The starting design was a 121-residue nanobody (VHH) modelled against a thioredoxin domain-containing protein from Bacilli. It lay against the target side-on, using framework residues as well as all three CDR loops. The structures here were computed rather than measured, and every effect on binding reflects how a structure prediction model judged the interface.

Target sequence: MEPFKELPNMNEIEAFVLNHKLAFLFISKPNCSVCHSLLPQIKTVMKQYPQIKTGQVNTDHVPEIAGRYNIFTVPVLILFYQGKEYLREARFVPIAPFNEKIKRIVDGVNN

Starting nanobody: QVQLQESGGGLVQAGGSLRLSCAASGTDFSDADLGWYRQAPGKEREFVAAIDYRGSTNYADSVKGRFTISRDNAKNTVYLQMNSLKPEDTAVYYCAVQLYSRLLGTWVFYWGQGTQVTVSS

This is the structural model for those sequences.
């Protein structure tokens, strides 16, 4: 699966979350300058964790995600472990603290 | 601890209007993103409207042009003005708040208790 492949509907999003031990969603929309500047930085961080499967969601294409995953505004980043939400980031995401939180979760899962 | 209290629900005839309010305690709304969700009987909860900390708004397509979200940070309150109500708008309406928890180091989401809106034909 390509890193950060766009997931085009709720069925594929739910399957993605349930079918991967560690699943990460980048939730955005096209008219979001913060999203555009953040995504490359998040891609760089997530390259360090190939065990985390990554996808992205365009809320204009999947408006149902707002009710399913509590999305008020974008960007929202969610890390799932075994289908359950473990980390959520919103608005402006400081990269170093984000990386530290991801590393802590990955280290905890691996023991 | 954040607590949310909705008010302003009730029974209204189609074409009528209601104004929902949601007051918060335990936090300052000025840094929060605020919103409304609703859940009709037998259906999943759905997004209605949101207003971020800067005042930028977002609406579900089904309510655009009829509903207006607003906030009053001095009163720690978010409002939903609902005009041109339809029977399909009948639901329990929930206030919701998203903020950063310094204690937990993550963004957290809080729900109110809900207020019933019933639109009769």

Residues are numbered sequentially along each chain, not by an antibody scheme. The target's Phe72, in a loop, sat among the nanobody's Tyr37, Phe47, Ala50, Ala96, Gln98 and Phe109. The target's Arg91 formed a salt bridge with Asp33 of CDR1, hydrogen-bonded to the backbone of Asp31 in the same loop, and rested against Tyr53 of CDR2. In CDR3, Trp107 lay along the target from Arg88 to Arg91, a stretch that is mostly strand.

## Variant 1: D52N

Replacing Asp52 in CDR2 with asparagine was predicted to be harmless, but brought no gain. The aspartate had only grazed the target's Thr73, and the asparagine made no lasting contact. Removing the charge while keeping the shape seemed to matter little here, and the starting design remained the current lead.

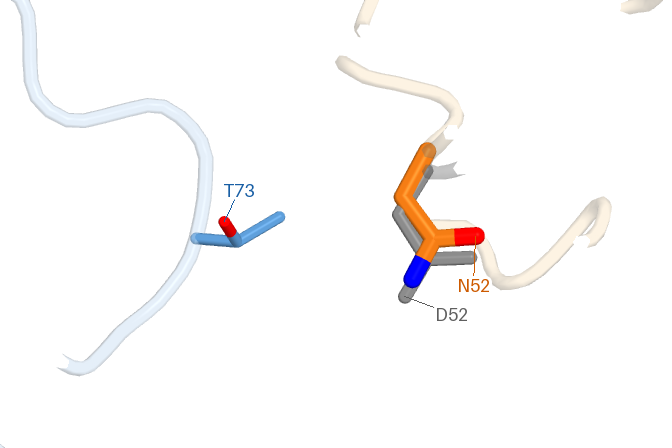
D52N beside the target's Thr73, with the old side chain in gray, the new one in orange and the target in blue. Only one of the repeated predictions is pictured each time, with dashes for its possible hydrogen bonds; the text goes by what most predictions agree on, which may be fewer bonds.

## Variant 2: G105E

The modelled interface improved when Gly105 in CDR3 became glutamate. Glycine had offered only a backbone hydrogen bond to the target's Lys101, whereas glutamate formed a salt bridge with Arg104 on the same helical stretch. Elsewhere, the nanobody's Asn58 gained a hydrogen bond to the backbone of the target's Phe72. An acidic side chain suits such a basic patch, and the new charge pair is the likeliest source of the gain. G105E was carried forward.

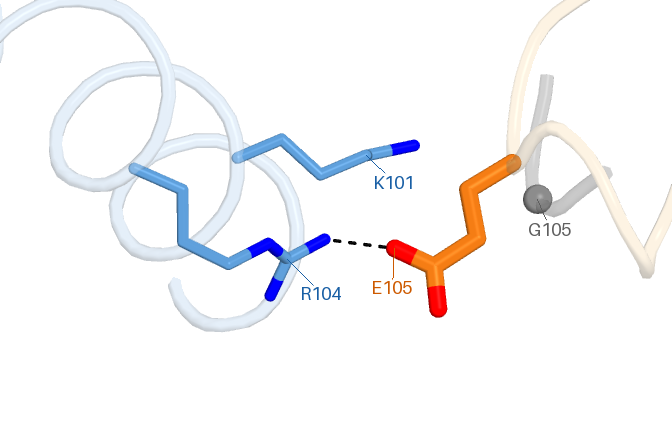
G105E with the target's Lys101 and Arg104.

## Variant 3: W107F

With phenylalanine in place of Trp107 in CDR3, the design ranked level with the current lead. The smaller ring covered the same target residues, Arg88, Glu89, Ala90 and Arg91, and the main-chain hydrogen bond with Arg88 survived. The nanobody's Tyr37 did lose a hydrogen bond to the backbone of the target's Ile71. Either aromatic ring appeared able to cover this strand, and the current lead kept its tryptophan.

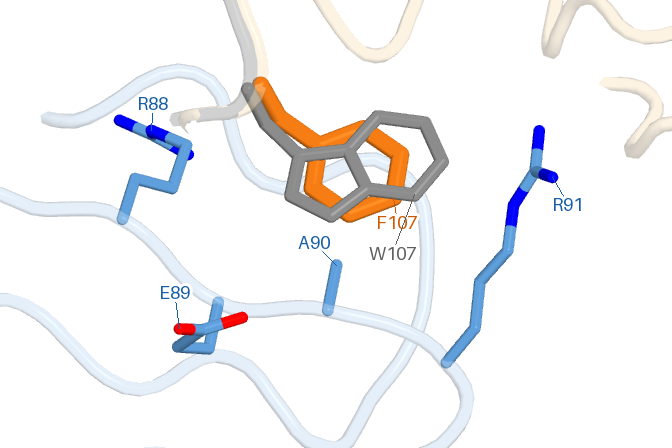
W107F with the target's Arg88, Glu89, Ala90 and Arg91.

## Variant 4: Q98Y

Changing Gln98 in CDR3 to tyrosine was predicted to diminish binding sharply. The glutamine had lain against the target's Phe72, but the variant could not be placed on the target with confidence, so its contacts are unknown. Adding a ring beside a phenylalanine can look attractive, yet this one was already well surrounded. A rigid tyrosine may not fit where a slimmer, flexible glutamine does. The substitution was dropped.

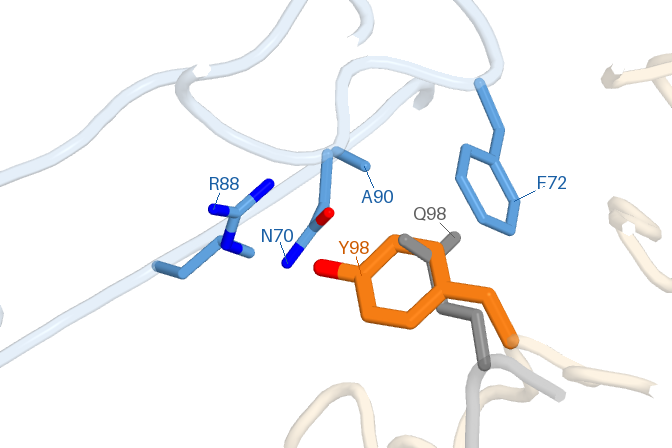
Q98Y with the target's Asn70, Phe72, Arg88 and Ala90.

## Variant 5: Y100W

Tryptophan in place of Tyr100 in CDR3 ranked worse than the current lead. The tyrosine had hydrogen-bonded to the target's Lys101, while tryptophan, which lacks the hydroxyl, found no consistent partner.

Other contacts shifted too. The nanobody's Glu44 lost its salt bridge with the target's Arg68. In the framework, Tyr37 moved its hydrogen bond from the target's Ile71 backbone to Asn70, and Phe47 traded the target's Phe72 for Gly67. Asp33 of CDR1 also came against the target's Thr73. The missing bond to Lys101 is a plausible cause, though these rearrangements may have contributed. Tyr100 stayed.

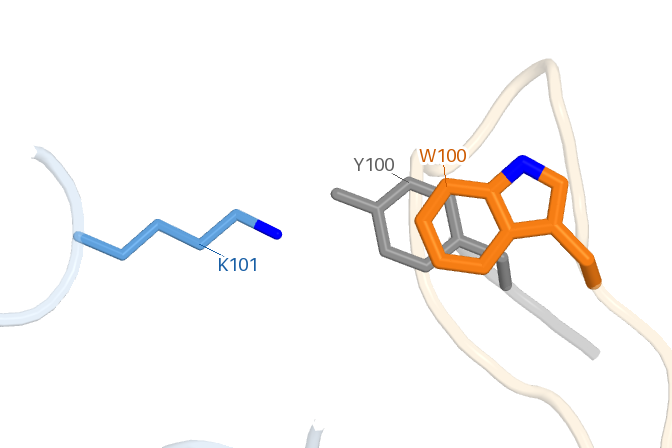
Y100W with the target's Lys101.

## Variant 6: F109L

Swapping Phe109 in CDR3 for leucine left predicted binding about where it was. Leucine touched the target's Asn70 and Phe72 as the ring had, which suggests that this position need not be aromatic. The nanobody's Gln98 gained a hydrogen bond to the target's Arg88, while its Tyr37, Glu44 and Phe47 lost their respective links to the target's Ile71, Arg68 and Phe72. The gains and losses may have offset each other, and the current lead was unchanged.

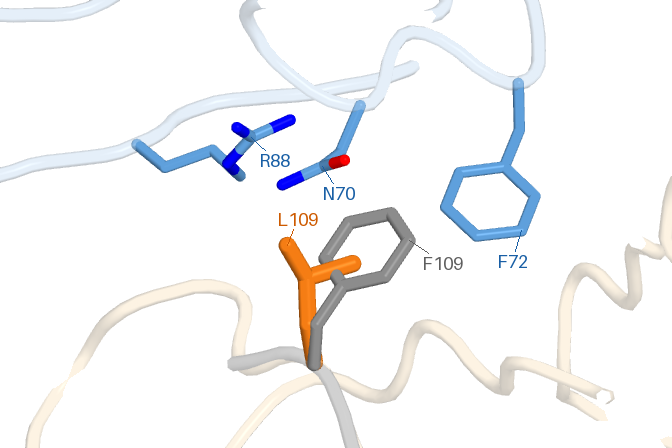
F109L with the target's Asn70, Phe72 and Arg88.

## Variant 7: D33I

The modelled interface deteriorated badly when Asp33 in CDR1 became isoleucine. The aspartate had both leaned on the target's Phe72 and formed a salt bridge with its Arg91. No reliable binding arrangement emerged for the variant. Isoleucine offers hydrophobic surface but cannot pair with an arginine, so the lost charge probably mattered, perhaps along with the added bulk. Asp33 was retained.

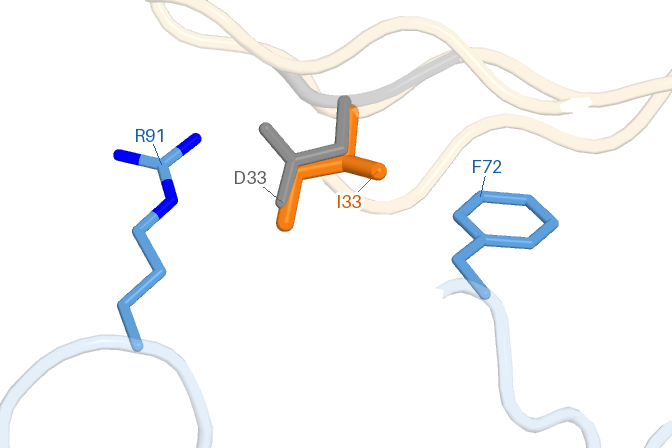
D33I laid onto the earlier design's pose, with the target's Phe72 and Arg91.

## Variant 8: D52T

Threonine in place of Asp52 in CDR2 was predicted to boost binding. In the current lead the aspartate had no persistent contact with the target, and the threonine only brushed the target's Thr73. So slight a touch does not explain the gain. Asparagine had made no difference in the starting design, which hints that threonine's branched shape counted for more than the removal of charge. D52T joined G105E in the current lead.

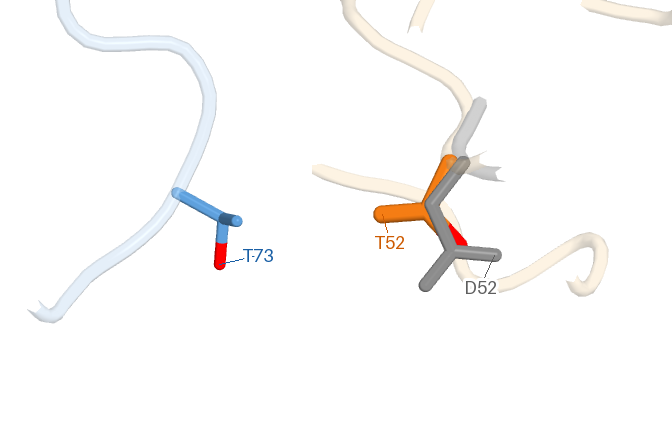
D52T with the target's Thr73.

## Variant 9: G35D

A design with aspartate instead of Gly35, at the end of CDR1, was expected to be a far weaker binder. The glycine had been just within reach of the target's Phe72, and the variant's position on the target was too uncertain to interpret. A glycine can matter for the room it leaves: a side chain here would probably crowd the target's ring, and this one could also bury a charge. The substitution was discarded.

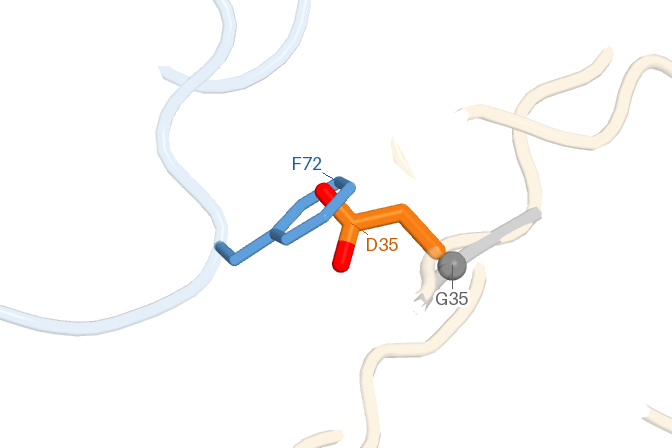
G35D superimposed on the earlier design's pose, with the target's Phe72.

## Variant 10: Y53W

Enlarging Tyr53 in CDR2 to tryptophan made no appreciable difference to the ranking. Both rings rested against the target's Arg91. Aromatic faces pair well with arginine's flat, positively charged end, and tyrosine apparently supplied enough surface already. The current lead kept Tyr53.

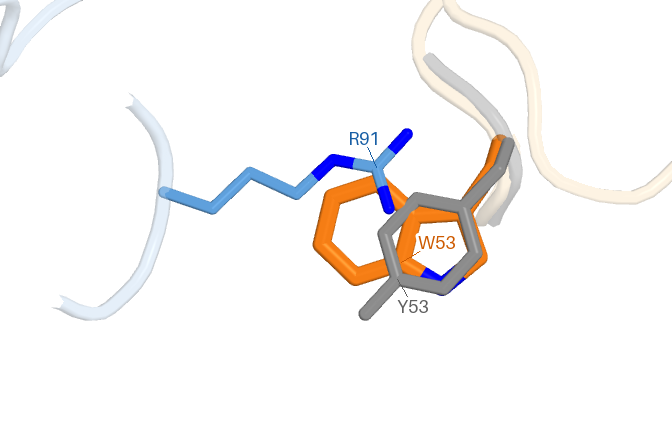
Y53W with the target's Arg91.

## Variant 11: Y100L

Substituting leucine for Tyr100 in CDR3 was predicted to be harmful. The hydrogen bond to the target's Lys101 disappeared, and leucine settled on nothing in its place. Both an aromatic and an aliphatic replacement had now lost that bond and ranked worse, consistent with a role for the tyrosine hydroxyl in these designs. Leucine was not carried forward.

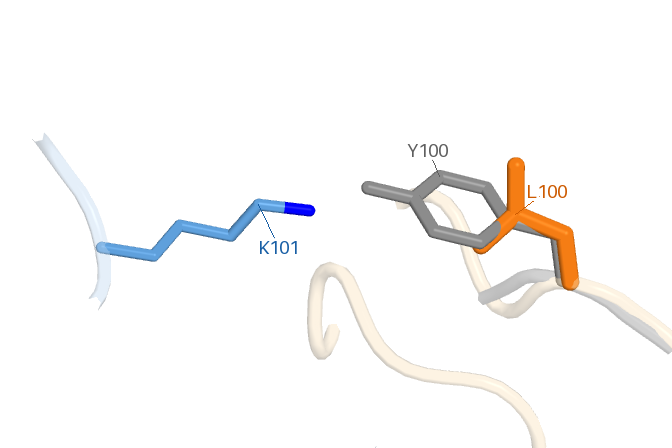
Y100L with the target's Lys101.

## Variant 12: D33I

Isoleucine replaced Asp33 again, this time in the lead carrying D52T/G105E, and the variant ranked far worse. The aspartate had still been touching the target's Phe72 and pairing with its Arg91, and once more no trustworthy complex was predicted without it. The threonine in neighbouring CDR2 evidently did not compensate, and Asp33 stayed.

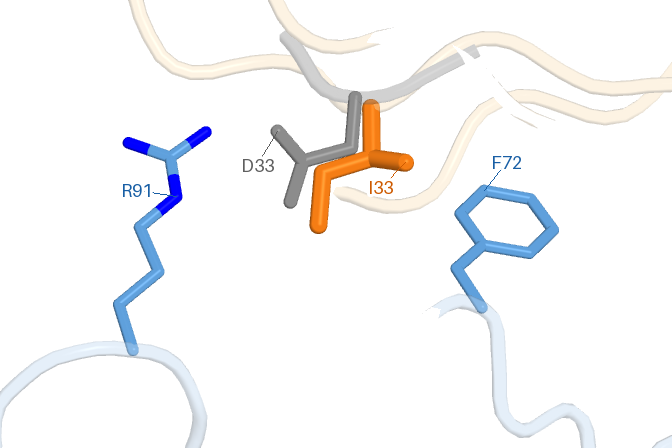
D33I overlaid on the pose of the earlier D52T/G105E design, with the target's Phe72 and Arg91.

## Variant 13: F109V

Shrinking Phe109 in CDR3 to valine improved the modelled interface. Valine preserved the contacts with the target's Asn70 and Phe72, while the nanobody's Tyr37 settled against the target's Asn70 and its Thr52 against the target's Thr73. In exchange, the nanobody lost the hydrogen bonds from Tyr37 to the target's Ala66 backbone and from Tyr100 to the target's Lys101, and its Phe47 drew away from the target's Phe72.

Leucine had been neutral in an earlier lead, so the still shorter valine may have let the surfaces seat differently, though the contacts alone do not settle this. The bond from Tyr100 was apparently dispensable in this arrangement. F109V became part of the current lead.

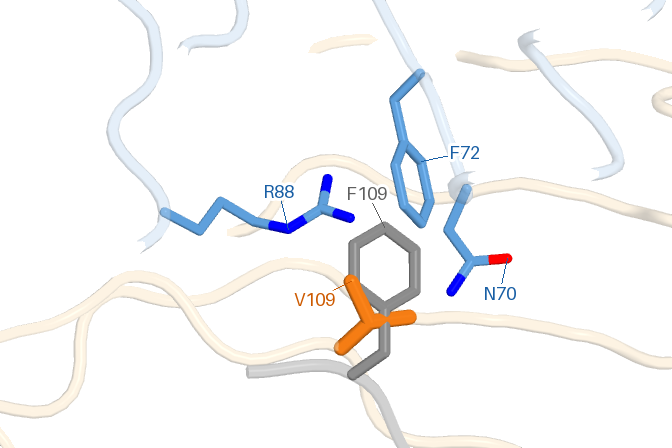
F109V with the target's Asn70, Phe72 and Arg88.

## Variant 14: A96V

Valine in place of Ala96, at the base of CDR3, was predicted to diminish binding greatly. Like alanine, it touched the target's Phe72. The nanobody's Tyr37 came against the target's Ala66 and regained its hydrogen bond to that backbone, while Thr52 of CDR2 parted from the target's Thr73. These modest changes do not account for so large a drop, but the extra methyl groups may have kept the target's ring from sitting as deeply. Ala96 was kept.

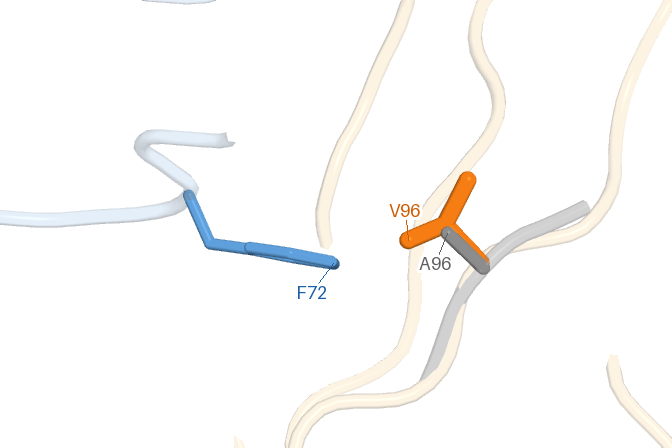
A96V with the target's Phe72.

## Variant 15: G35N

Turning Gly35 of CDR1 into asparagine gave a variant that ranked far below the current lead. Glycine had lightly touched the target's Phe72, and with asparagine the nanobody had no dependable placement. Since this neutral side chain fared much as aspartate had, charge alone is an unlikely explanation. Lack of space fits both results, and the glycine remained.

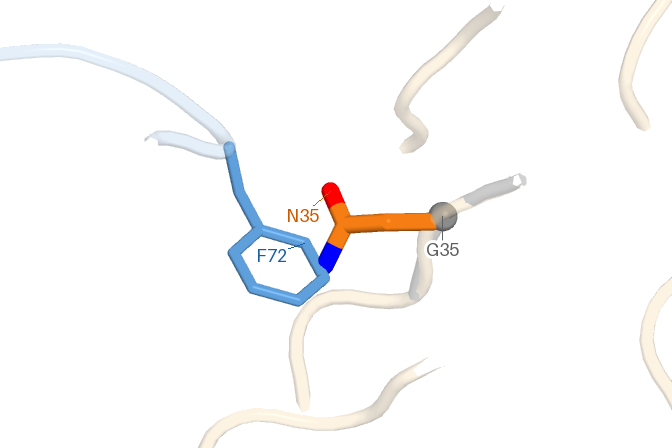
G35N laid onto the earlier design's pose, with the target's Phe72.

## Variant 16: A96E

Glutamate in place of Ala96 in CDR3 was predicted to be very harmful. Alanine's methyl group had sat against the target's Phe72, whereas the variant yielded no convincing complex from which to read contacts. Together with the valine result, this points to a size limit, with charge beside a hydrophobic ring as a possible further cost. The current lead stayed as it was.

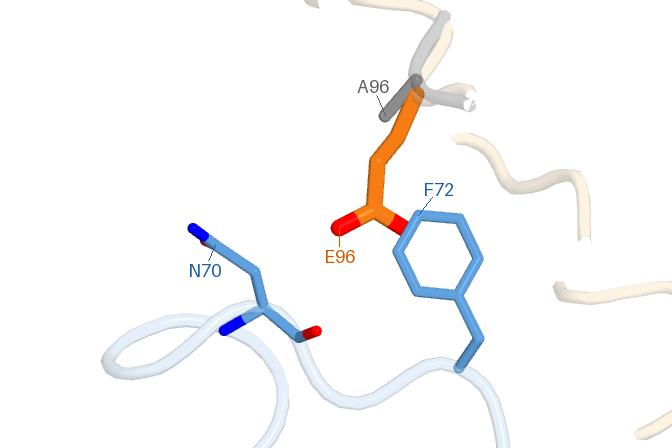
A96E superimposed on the earlier design's pose, with the target's Asn70 and Phe72.

## What the predictions favor

The best design overall was D52T/G105E/F109V. It ranked far better than the starting nanobody, and its interface was predicted with confidence.

Final nanobody: QVQLQESGGGLVQAGGSLRLSCAASGTDFSDADLGWYRQAPGKEREFVAAITYRGSTNYADSVKGRFTISRDNAKNTVYLQMNSLKPEDTAVYYCAVQLYSRLLETWVVYWGQGTQVTVSS

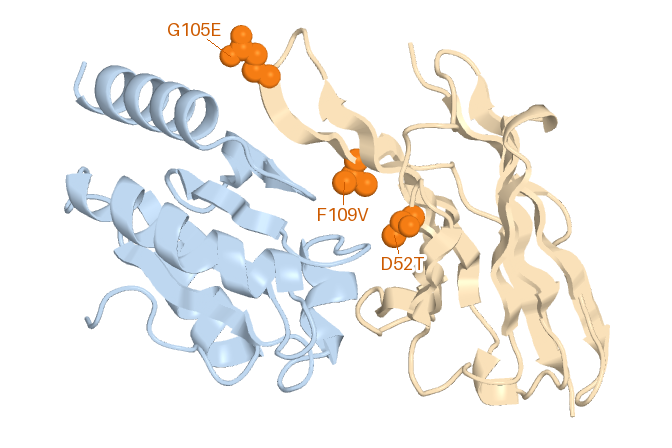
The whole final complex, with the target in pale blue, the nanobody in pale orange and the side chains of D52T/G105E/F109V as orange spheres.

Against this target, the predictions favor a binder that surrounds the target's Phe72 without crowding it. In the final nanobody, Asp33, Tyr37, Ala50, Ala96, Gln98 and Val109 lined that site. Glycine at binder position 35 and alanine at 96 appear to leave the necessary room, while glutamine was preferred to tyrosine at 98 and a compact valine to phenylalanine at 109.

Around that site, they favor acidic side chains facing the target's arginines: the binder's Asp33 for Arg91, and its Glu105 for Arg104. Threonine was the preferred residue tried at binder position 52, beside the target's Thr73. The rings at binder positions 53 and 107, which cover the target's Arg91 and the strand leading to it, each tolerated another aromatic, although nothing else was tested there.

The changes to avoid, by these predictions, are extra bulk at binder positions 35, 96 and 98, a hydrophobic residue in place of the acid at 33 and, less severely, tryptophan or leucine in place of the tyrosine at 100.